A binder for this site on the DUF3224 domain-containing protein from Burkholderiales has a mixed surface to satisfy. Aromatic rings and methionines offer greasy patches to cover, but they lie among polar side chains and backbone groups, on strands and loops, that give up water at a cost unless they find a new partner.

The target sequence: MNEQLVVVRTMLNWVEQTLSEFGDGRKMTSAVVTYQYEGGFDAVSSVTYSLVYLTPSRALFSGFETTTVASGGLQGALVLRHDGVFENGVATIEAGVVADACSGAFAGLDAAARIEADAGNPMKSTLIIDTRRA

The starting design, a 73-residue minibinder: NDPEVIMGGAFIAWFIAPFFEPEHIELIVAYLEENPEKAKRLFKVLQGGDDEAIYAYLDELLEEAKAAEAARQ

Backbone model:
Amino acid sequence: MNEQLVVVRTMLNWVEQTLSEFGDGRKMTSAVVTYQYEGGFDAVSSVTYSLVYLTPSRALFSGFETTTVASGGLQGALVLRHDGVFENGVATIEAGVVADACSGAFAGLDAAARIEADAGNPMKSTLIIDTRRA
Amino acid sequence: NDPEVIMGGAFIAWFIAPFFEPEHIELIVAYLEENPEKAKRLFKVLQGGDDEAIYAYLDELLEEAKAAEAARQ
């Protein structure tokens, strides 16, 4: 039987630093972004990104989001990988569960994950995890 | 806690894209990268969720960005 975990993620901050400049506007940065999770469980997550800017407003990025959960009867760590592109004000993110890094209630999680942007609020997104249970 | 907010250019473009034409997005991004205190204020205005305040500040930013670009000529 498959179940679905749904949480709304509200961005709390975004801190970004330039690591290297390559000339002609190209650079590498790192960012730490935090979110408040609400819904299926409550938690605060942290995402660490590495970004490569191809122009001032176009970048490729990747990183990992980690969330330590201790609410709603759930305890454990949830780890997601992100791969994405910022272009023309739009971020497109592919998310995946890093099963071997998850623990507790999320240990060995065999699941598909996706992140959907909120149409009317750039500070919010929805994480959807389709889980499997015996 | 008071979260610290420092937005990079790509992320600024994400926040403002619903409100502006593409050519104005580039102007505002450049302006906010040079004026990080205004980027921090934009983040807080968006968090507040008051549509009138949001639109007023975005209009102000666009006019300031246009003026800053003209001064570079």
């Amino acid at each position: 039987m498959n179940e679905q975990l749904v949480v709304v993620r509200t961005m709390l901050n975004w801190v970004e630093q330039t690591l290297s400049e390559f000339g002609d506007g190209r650079k590498m940065t790192s960012a730490v972004v935090t979110y408040q999770y609400e819904g299926g469980f409550d938690a605060v997550s942290s995402v660490t990104y590495s970004l490569v800017y191809l122009t001032p407003s176009r970048a490729l990025f990747s990183g990992f989001e980690t969330t330590t959960v201790a609410s709603g009867g759930l305890q454990g760590a949830l780890v997601l990988r992100h791969d994405g592109v910022f272009e023309n004000g739009v971020a497109t993110i592919e998310a995946g569960v890093v099963a071997d890094a998850c623990s507790g209630a999320f240990a060995g999680l065999d699941a598909a994950a996706r992140i959907e942007a909120d149409a009317g609020n750039p500070m919010k997104s929805t994480l959807i995890i389709d889980t499997r249970r015996a | 806690n008071d979260p610290e907010v420092i937005m990079g250019g790509a992320f600024i473009a994400w926040f403002i894209a619903p409100f502006f034409e593409p050519e104005h997005i580039e102007l505002i991004v450049a302006y906010l990268e040079e004026n990080p205190e205004k980027a921090k204020r934009l983040f807080k205005v968006l968090q507040g969720g008051d549509d009138e305040a949001i639109y007023a500040y975005l209009d102000e930013l666009l006019e300031e960005a246009k003026a800053a670009e003209a001064a570079r000529q």

Every structure and binding outcome here is a computer prediction, and none has been measured in an experiment.

At the start, a loop near the binder's N-terminus hydrogen bonds to target W14 and E16. The binder's first helix lays A10, F11, W14, F15 and A17 across a surface that includes target Y53, F86, G89 and P122, while its third helix brings F43 and Q47 against target M123. Each step mutates the incumbent, the best design so far, and is judged against it.

Step 1 makes two mutations, F to M at position 11 and F to Y at position 43. Predicted affinity for the target worsens. In the incumbent, binder F11 in the first helix rests against target M11, W14 and F86, and binder F43 in the third helix covers target M11, L12 and M123. The mutant cannot be placed on the target with confidence. Losing a ring at one hydrophobic patch or adding a hydroxyl at the other could be responsible, but the two effects cannot be separated.

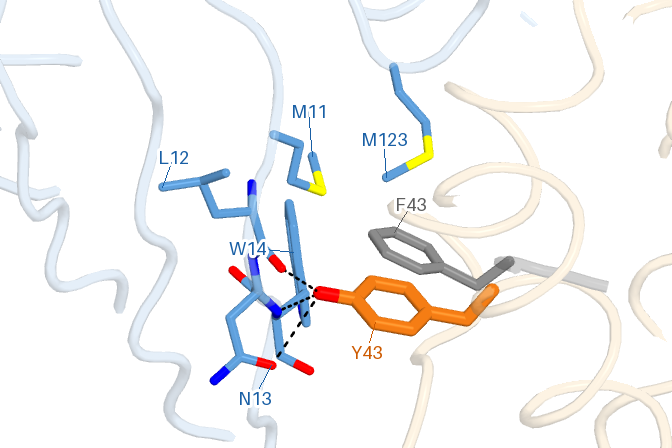
F to Y at position 43 near target M11, L12 and M123, with the old side chain in gray, the new one in orange and target residues in blue. Throughout, dashed lines are the polar contacts of just the one model drawn; the text goes by what most predictions agree on, which may be fewer bonds.

In step 2, the form with K to R at position 44 is predicted to grip the target about as tightly. The lysine, in the third helix, has no stable contact, and arginine only grazes target L12. Elsewhere, binder F11 loses its packing against target F86. Keeping the same charge at the rim seems to matter little, and the incumbent stays.

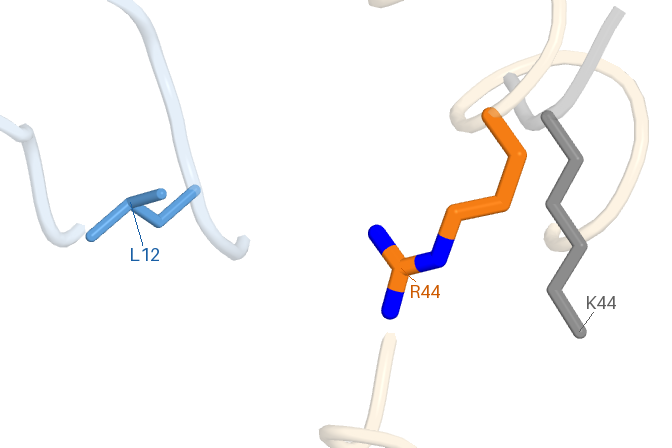
K to R at position 44, beside target L12.

The outcome of step 3, A to G at position 13, is no real change in predicted binding. This first-helix alanine brushes target S57 and G89, while glycine brushes target F86 and G89. Binder M7 gains contact with target W14, and binder F11 loses it with target F86. The methyl group appears dispensable, but the mutation is not kept.

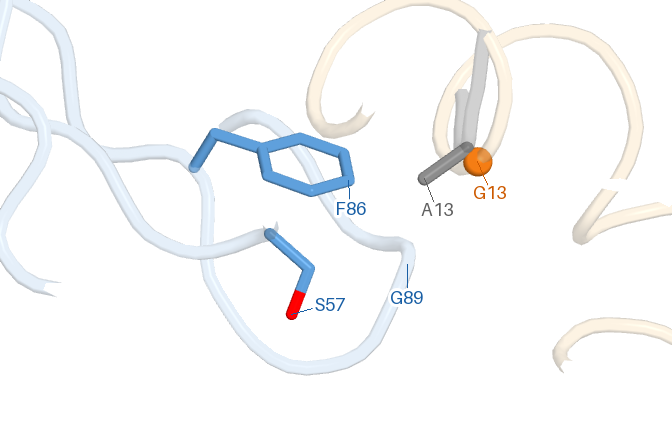
A to G at position 13, with target S57, F86 and G89.

Step 4, A to L at position 17, is worth a look because it impairs modelled binding. The alanine sits late in the first helix, directly against target G89, and with leucine there is no reliable bound arrangement. Glycine lets a neighboring helix come very close, so a plausible reading is that the branched side chain has too little room. Alanine stays.

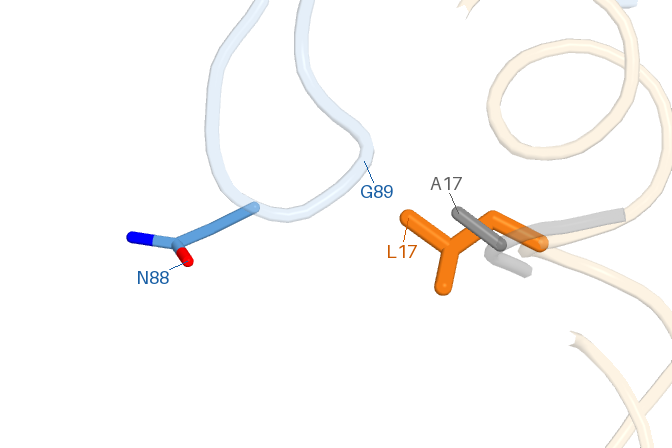
A to L at position 17, next to target N88 and G89.

Step 5 pairs G to A at position 9 with A to H at position 13. Computed affinity falls. Both original residues lie in the first helix and skim the target, binder G9 at target Y53 and P56, and binder A13 at target S57 and G89. The double mutant yields no trustworthy complex. Each mutation adds bulk near the surface, so crowding is a reasonable suspicion, though neither can be blamed alone. Both are dropped.

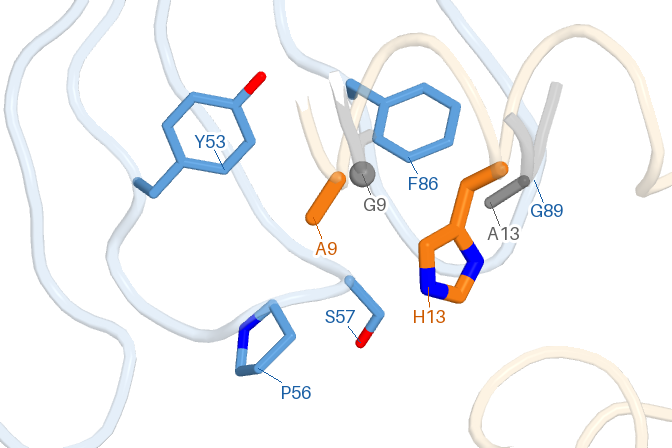
G to A at position 9 and A to H at position 13, with target Y53, P56, S57, F86 and G89.

In step 6, the form with F to L at position 15 is predicted to grip the target far more tightly. Leucine, in the first helix, lies against target P122 and M123 just as phenylalanine does. The gains appear elsewhere: binder I6 meets target V15, and binder A10 adds packing against target S57 and a backbone-to-backbone hydrogen bond with target P56. The smaller hydrophobic side chain may let the helix and the preceding loop settle more closely. This becomes the incumbent.

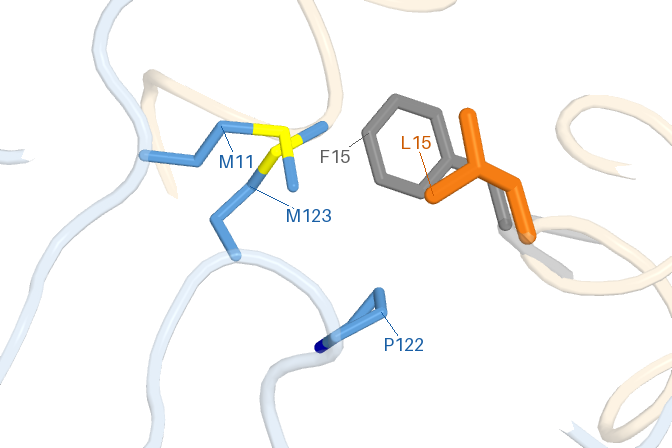
F to L at position 15, with target M11, P122 and M123.

The outcome of step 7, A to I at position 10, is a loss of predicted binding. Alanine, early in the first helix, nestles among target Y53, S57 and F86. Isoleucine keeps those neighbors and also reaches target R58 and A59, but the backbone hydrogen bond to target P56 disappears, and binder W14 parts from target V90. Touching more residues need not mean fitting better, and here the extra bulk may prop the helix out of position. Alanine is retained.

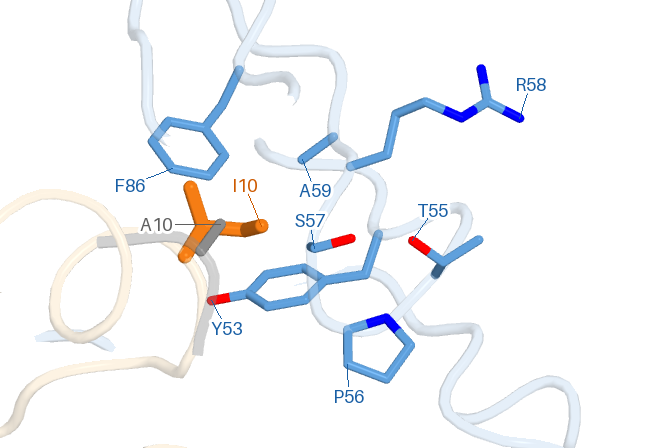
A to I at position 10, among target Y53, P56, S57, R58, A59 and F86.

Step 8, W to Y at position 14, deserves attention because it greatly improves modelled binding. The binder's tryptophan, in the first helix, covers target F86, V90, A91 and P122. Tyrosine gives up V90, keeps the others and forms a hydrogen bond to the backbone of target P122. Binder Q47 gains packing on target M123 as binder L46 loses it, and the bond between binder A10 and target P56 goes, so that bond is evidently not essential. A smaller ring with a polar tip seems to suit this spot. The new incumbent carries L15 and Y14.

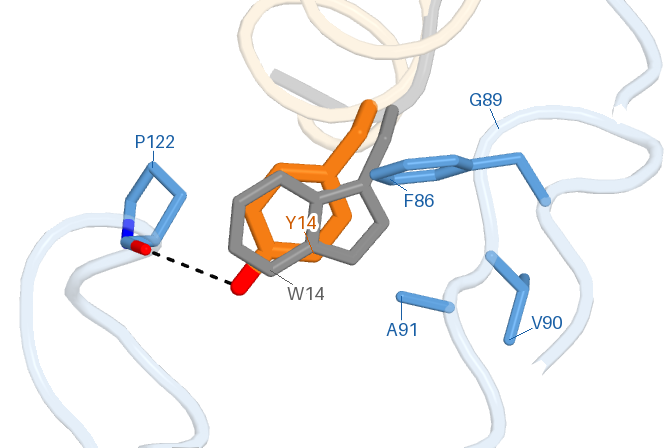
W to Y at position 14, with target F86, V90, A91 and P122.

Step 9 brings A to S at position 17. Predicted affinity holds about level. Serine preserves the contact with target G89 and adds a hydrogen bond to its backbone. That bond may only repay the cost of taking the hydroxyl out of water. Alongside the leucine result, this suggests that small size matters more here than polarity. The incumbent keeps alanine.

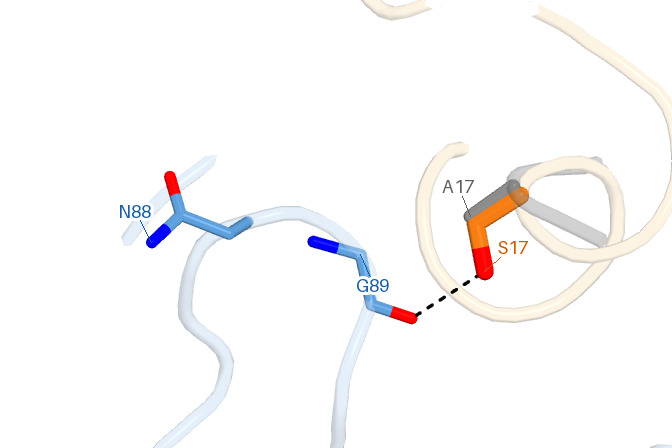
A to S at position 17, next to target N88 and G89.

In step 10, the form with I to W at position 6 is expected to hold the target less tightly. In the N-terminal loop, isoleucine pairs its backbone with those of target W14 and E16 and leans on target V15. Tryptophan shifts its packing and hydrogen bonding onto target E16, losing both the W14 bond and the V15 contact. Binder E4 also loses its backbone hydrogen bond to target N13, although binder L46 regains target M123. The large ring seems to disturb how the loop lies along the strand, and it is not kept.

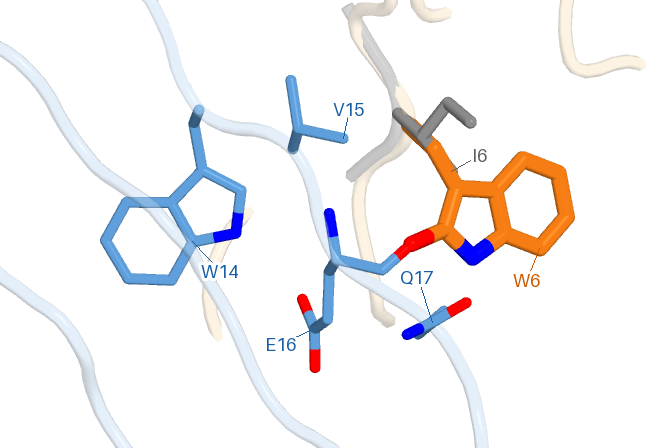
I to W at position 6, along target W14, V15, E16 and Q17.

The outcome of step 11, I to F at position 6, is weaker computed binding. Phenylalanine preserves the backbone pairing with target W14 and E16, yet its side chain also rests on target E16 instead of V15. Broken hydrogen bonds therefore cannot explain both aromatic results. What they share is the loss of target V15, which suggests that isoleucine's aliphatic contact is valuable. Isoleucine stays.

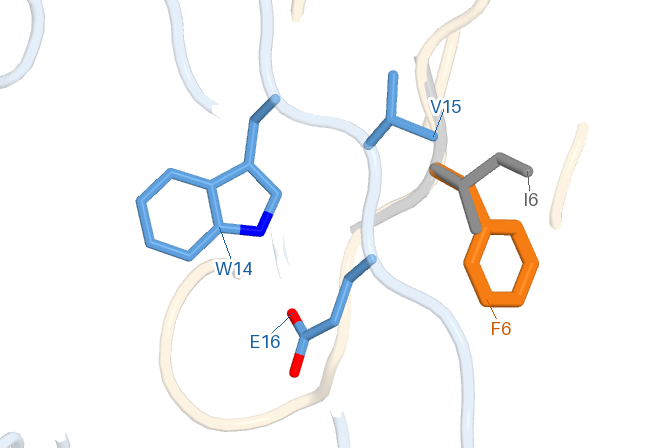
I to F at position 6, along target W14, V15 and E16.

Step 12, Y to N at position 14, is worth a look because it hardly moves predicted binding. Asparagine still touches target F86 but lets go of A91 and P122, and it hydrogen bonds to the backbone of target G89 instead of P122. An aromatic ring is apparently optional here, perhaps because a smaller polar side chain can find its own backbone partner. Tyrosine remains in the incumbent.

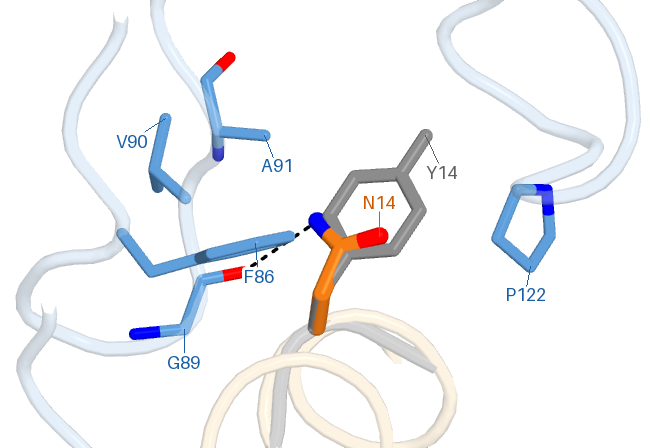
Y to N at position 14, with target F86, G89, A91 and P122.

Step 13 combines F to V at position 20 with K to R at position 44. Predicted affinity improves. Neither residue at position 20, in the loop after the first helix, makes lasting contact with the target, and R44 only skims target L12 and N13, where lysine has no settled partner. However, binder P18 and F19 now lie against target P122, and binder L46 returns to target M123. The arginine alone is neutral in step 2, which hints that valine lets the loop rearrange, but that test uses a different incumbent, so credit stays with the pair. Both are carried forward.

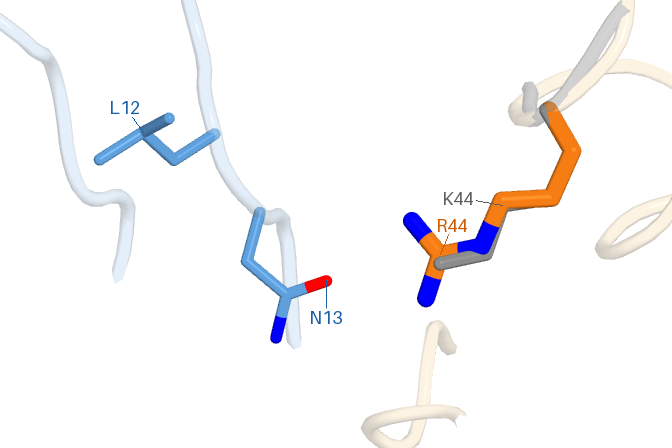
K to R at position 44, beside target L12 and N13.

In step 14, the form with E to N at position 26 is modelled to grip about as tightly as the incumbent. Glutamate and asparagine each make only glancing contact with target S57 from the second helix. The negative charge seems to contribute little at this edge, and the incumbent is unchanged.

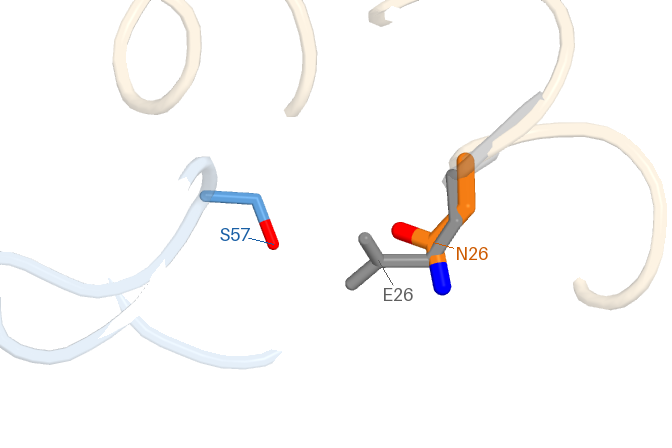
E to N at position 26, near target S57.

The outcome of step 15, L to M at position 46, is essentially unchanged predicted binding. Either side chain reaches from the third helix to target M123. Both are hydrophobic and similar in size, which probably makes them interchangeable against a flexible methionine. Leucine stays.

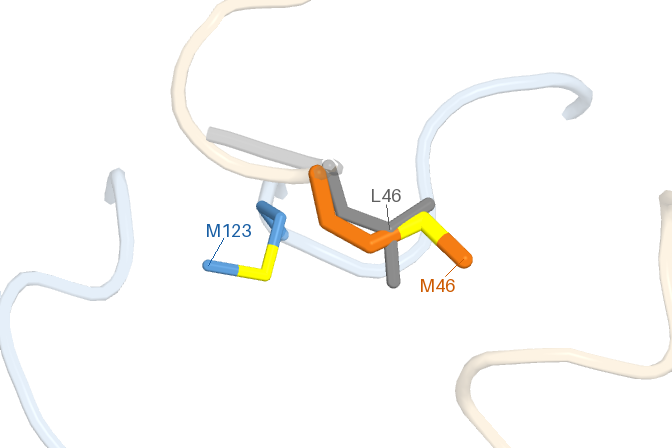
L to M at position 46, against target M123.

Step 16, Y to W at position 14, merits a look because it severely impairs computed binding. Tryptophan keeps tyrosine's packing partners and adds target M11, G89 and V90, but it forfeits the hydrogen bond to the backbone of target P122. Binder F11 also comes off target F86, and binder P18 off target P122. This agrees with step 8: the larger ring probably displaces its neighbors while lacking the backbone bond that tyrosine and asparagine each find. Tyrosine is retained.

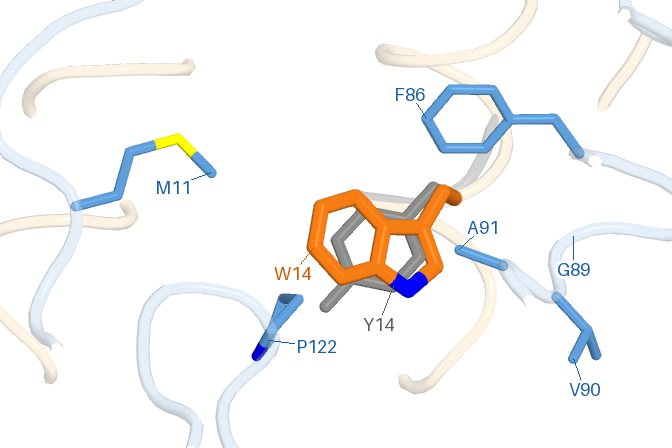
Y to W at position 14, among target M11, F86, G89, V90, A91 and P122.

Step 17 makes G to E at position 8 together with L to M at position 46. Expected affinity is about the same. Just before the first helix, glutamate keeps glycine's backbone hydrogen bond to target E16, adds packing against target E16 and Y53, and forms a salt bridge with target K27. A backbone hydrogen bond to target Y53 passes from binder G9 to A10, while methionine meets target M123 as leucine does. Since the methionine alone is neutral, glutamate appears to add little, possibly because its salt bridge is offset by the like charge of target E16. Neither mutation is kept.

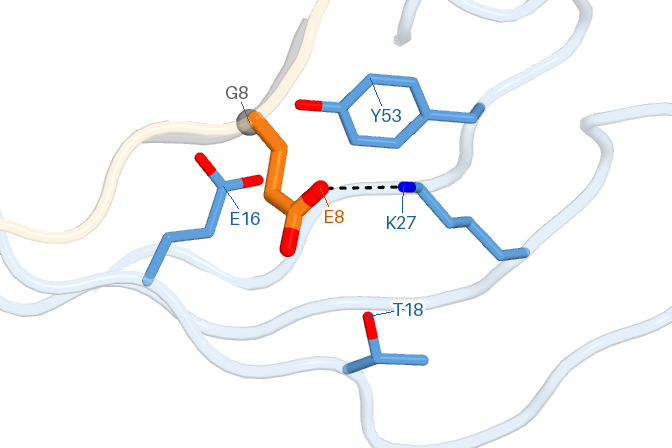
G to E at position 8, with target E16, T18, K27 and Y53.

The best design overall is the incumbent from step 13, which is predicted to bind far better than the start and has a confidently modelled interface. It carries W to Y at position 14, F to L at position 15, F to V at position 20 and K to R at position 44.

Its sequence: NDPEVIMGGAFIAYLIAPFVEPEHIELIVAYLEENPEKAKRLFRVLQGGDDEAIYAYLDELLEEAKAAEAARQ

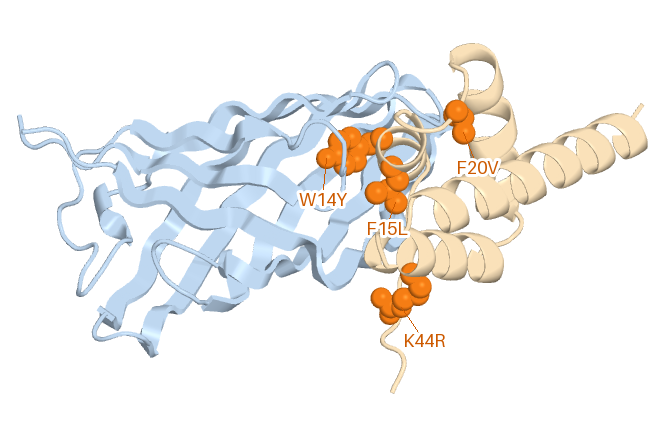
The whole final complex, with the target in pale blue, the binder in pale orange and the side chains that differ from the start as orange spheres.

The predictions favor a binder that follows the target strand from N13 to E16 with backbone hydrogen bonds from binder positions 4, 6 and 8, with isoleucine rather than an aromatic residue at position 6 to meet target V15. Where the first helix runs close to the target, they favor small residues: alanine at 10, and alanine or serine at 17. Enlarging binder positions 9 and 13 together is also disfavored.

In the models, hydrophobic cover comes from binder F11 on target M11, W14 and F86, and from binder F43 and a leucine or methionine at 46 on target M123. Binder P18 and F19 add contact with target P122 when V20 and R44 are present together. Changes of charge at binder positions 8 and 26 bring no clear predicted benefit.

The strongest preferences are at binder positions 14 and 15. The predictions favor tyrosine or asparagine at 14, able to touch target F86 and hydrogen bond to nearby target backbone, and leucine at 15 against target P122. Tryptophan and phenylalanine, respectively, are the choices to avoid there, even though they touch at least as many target residues.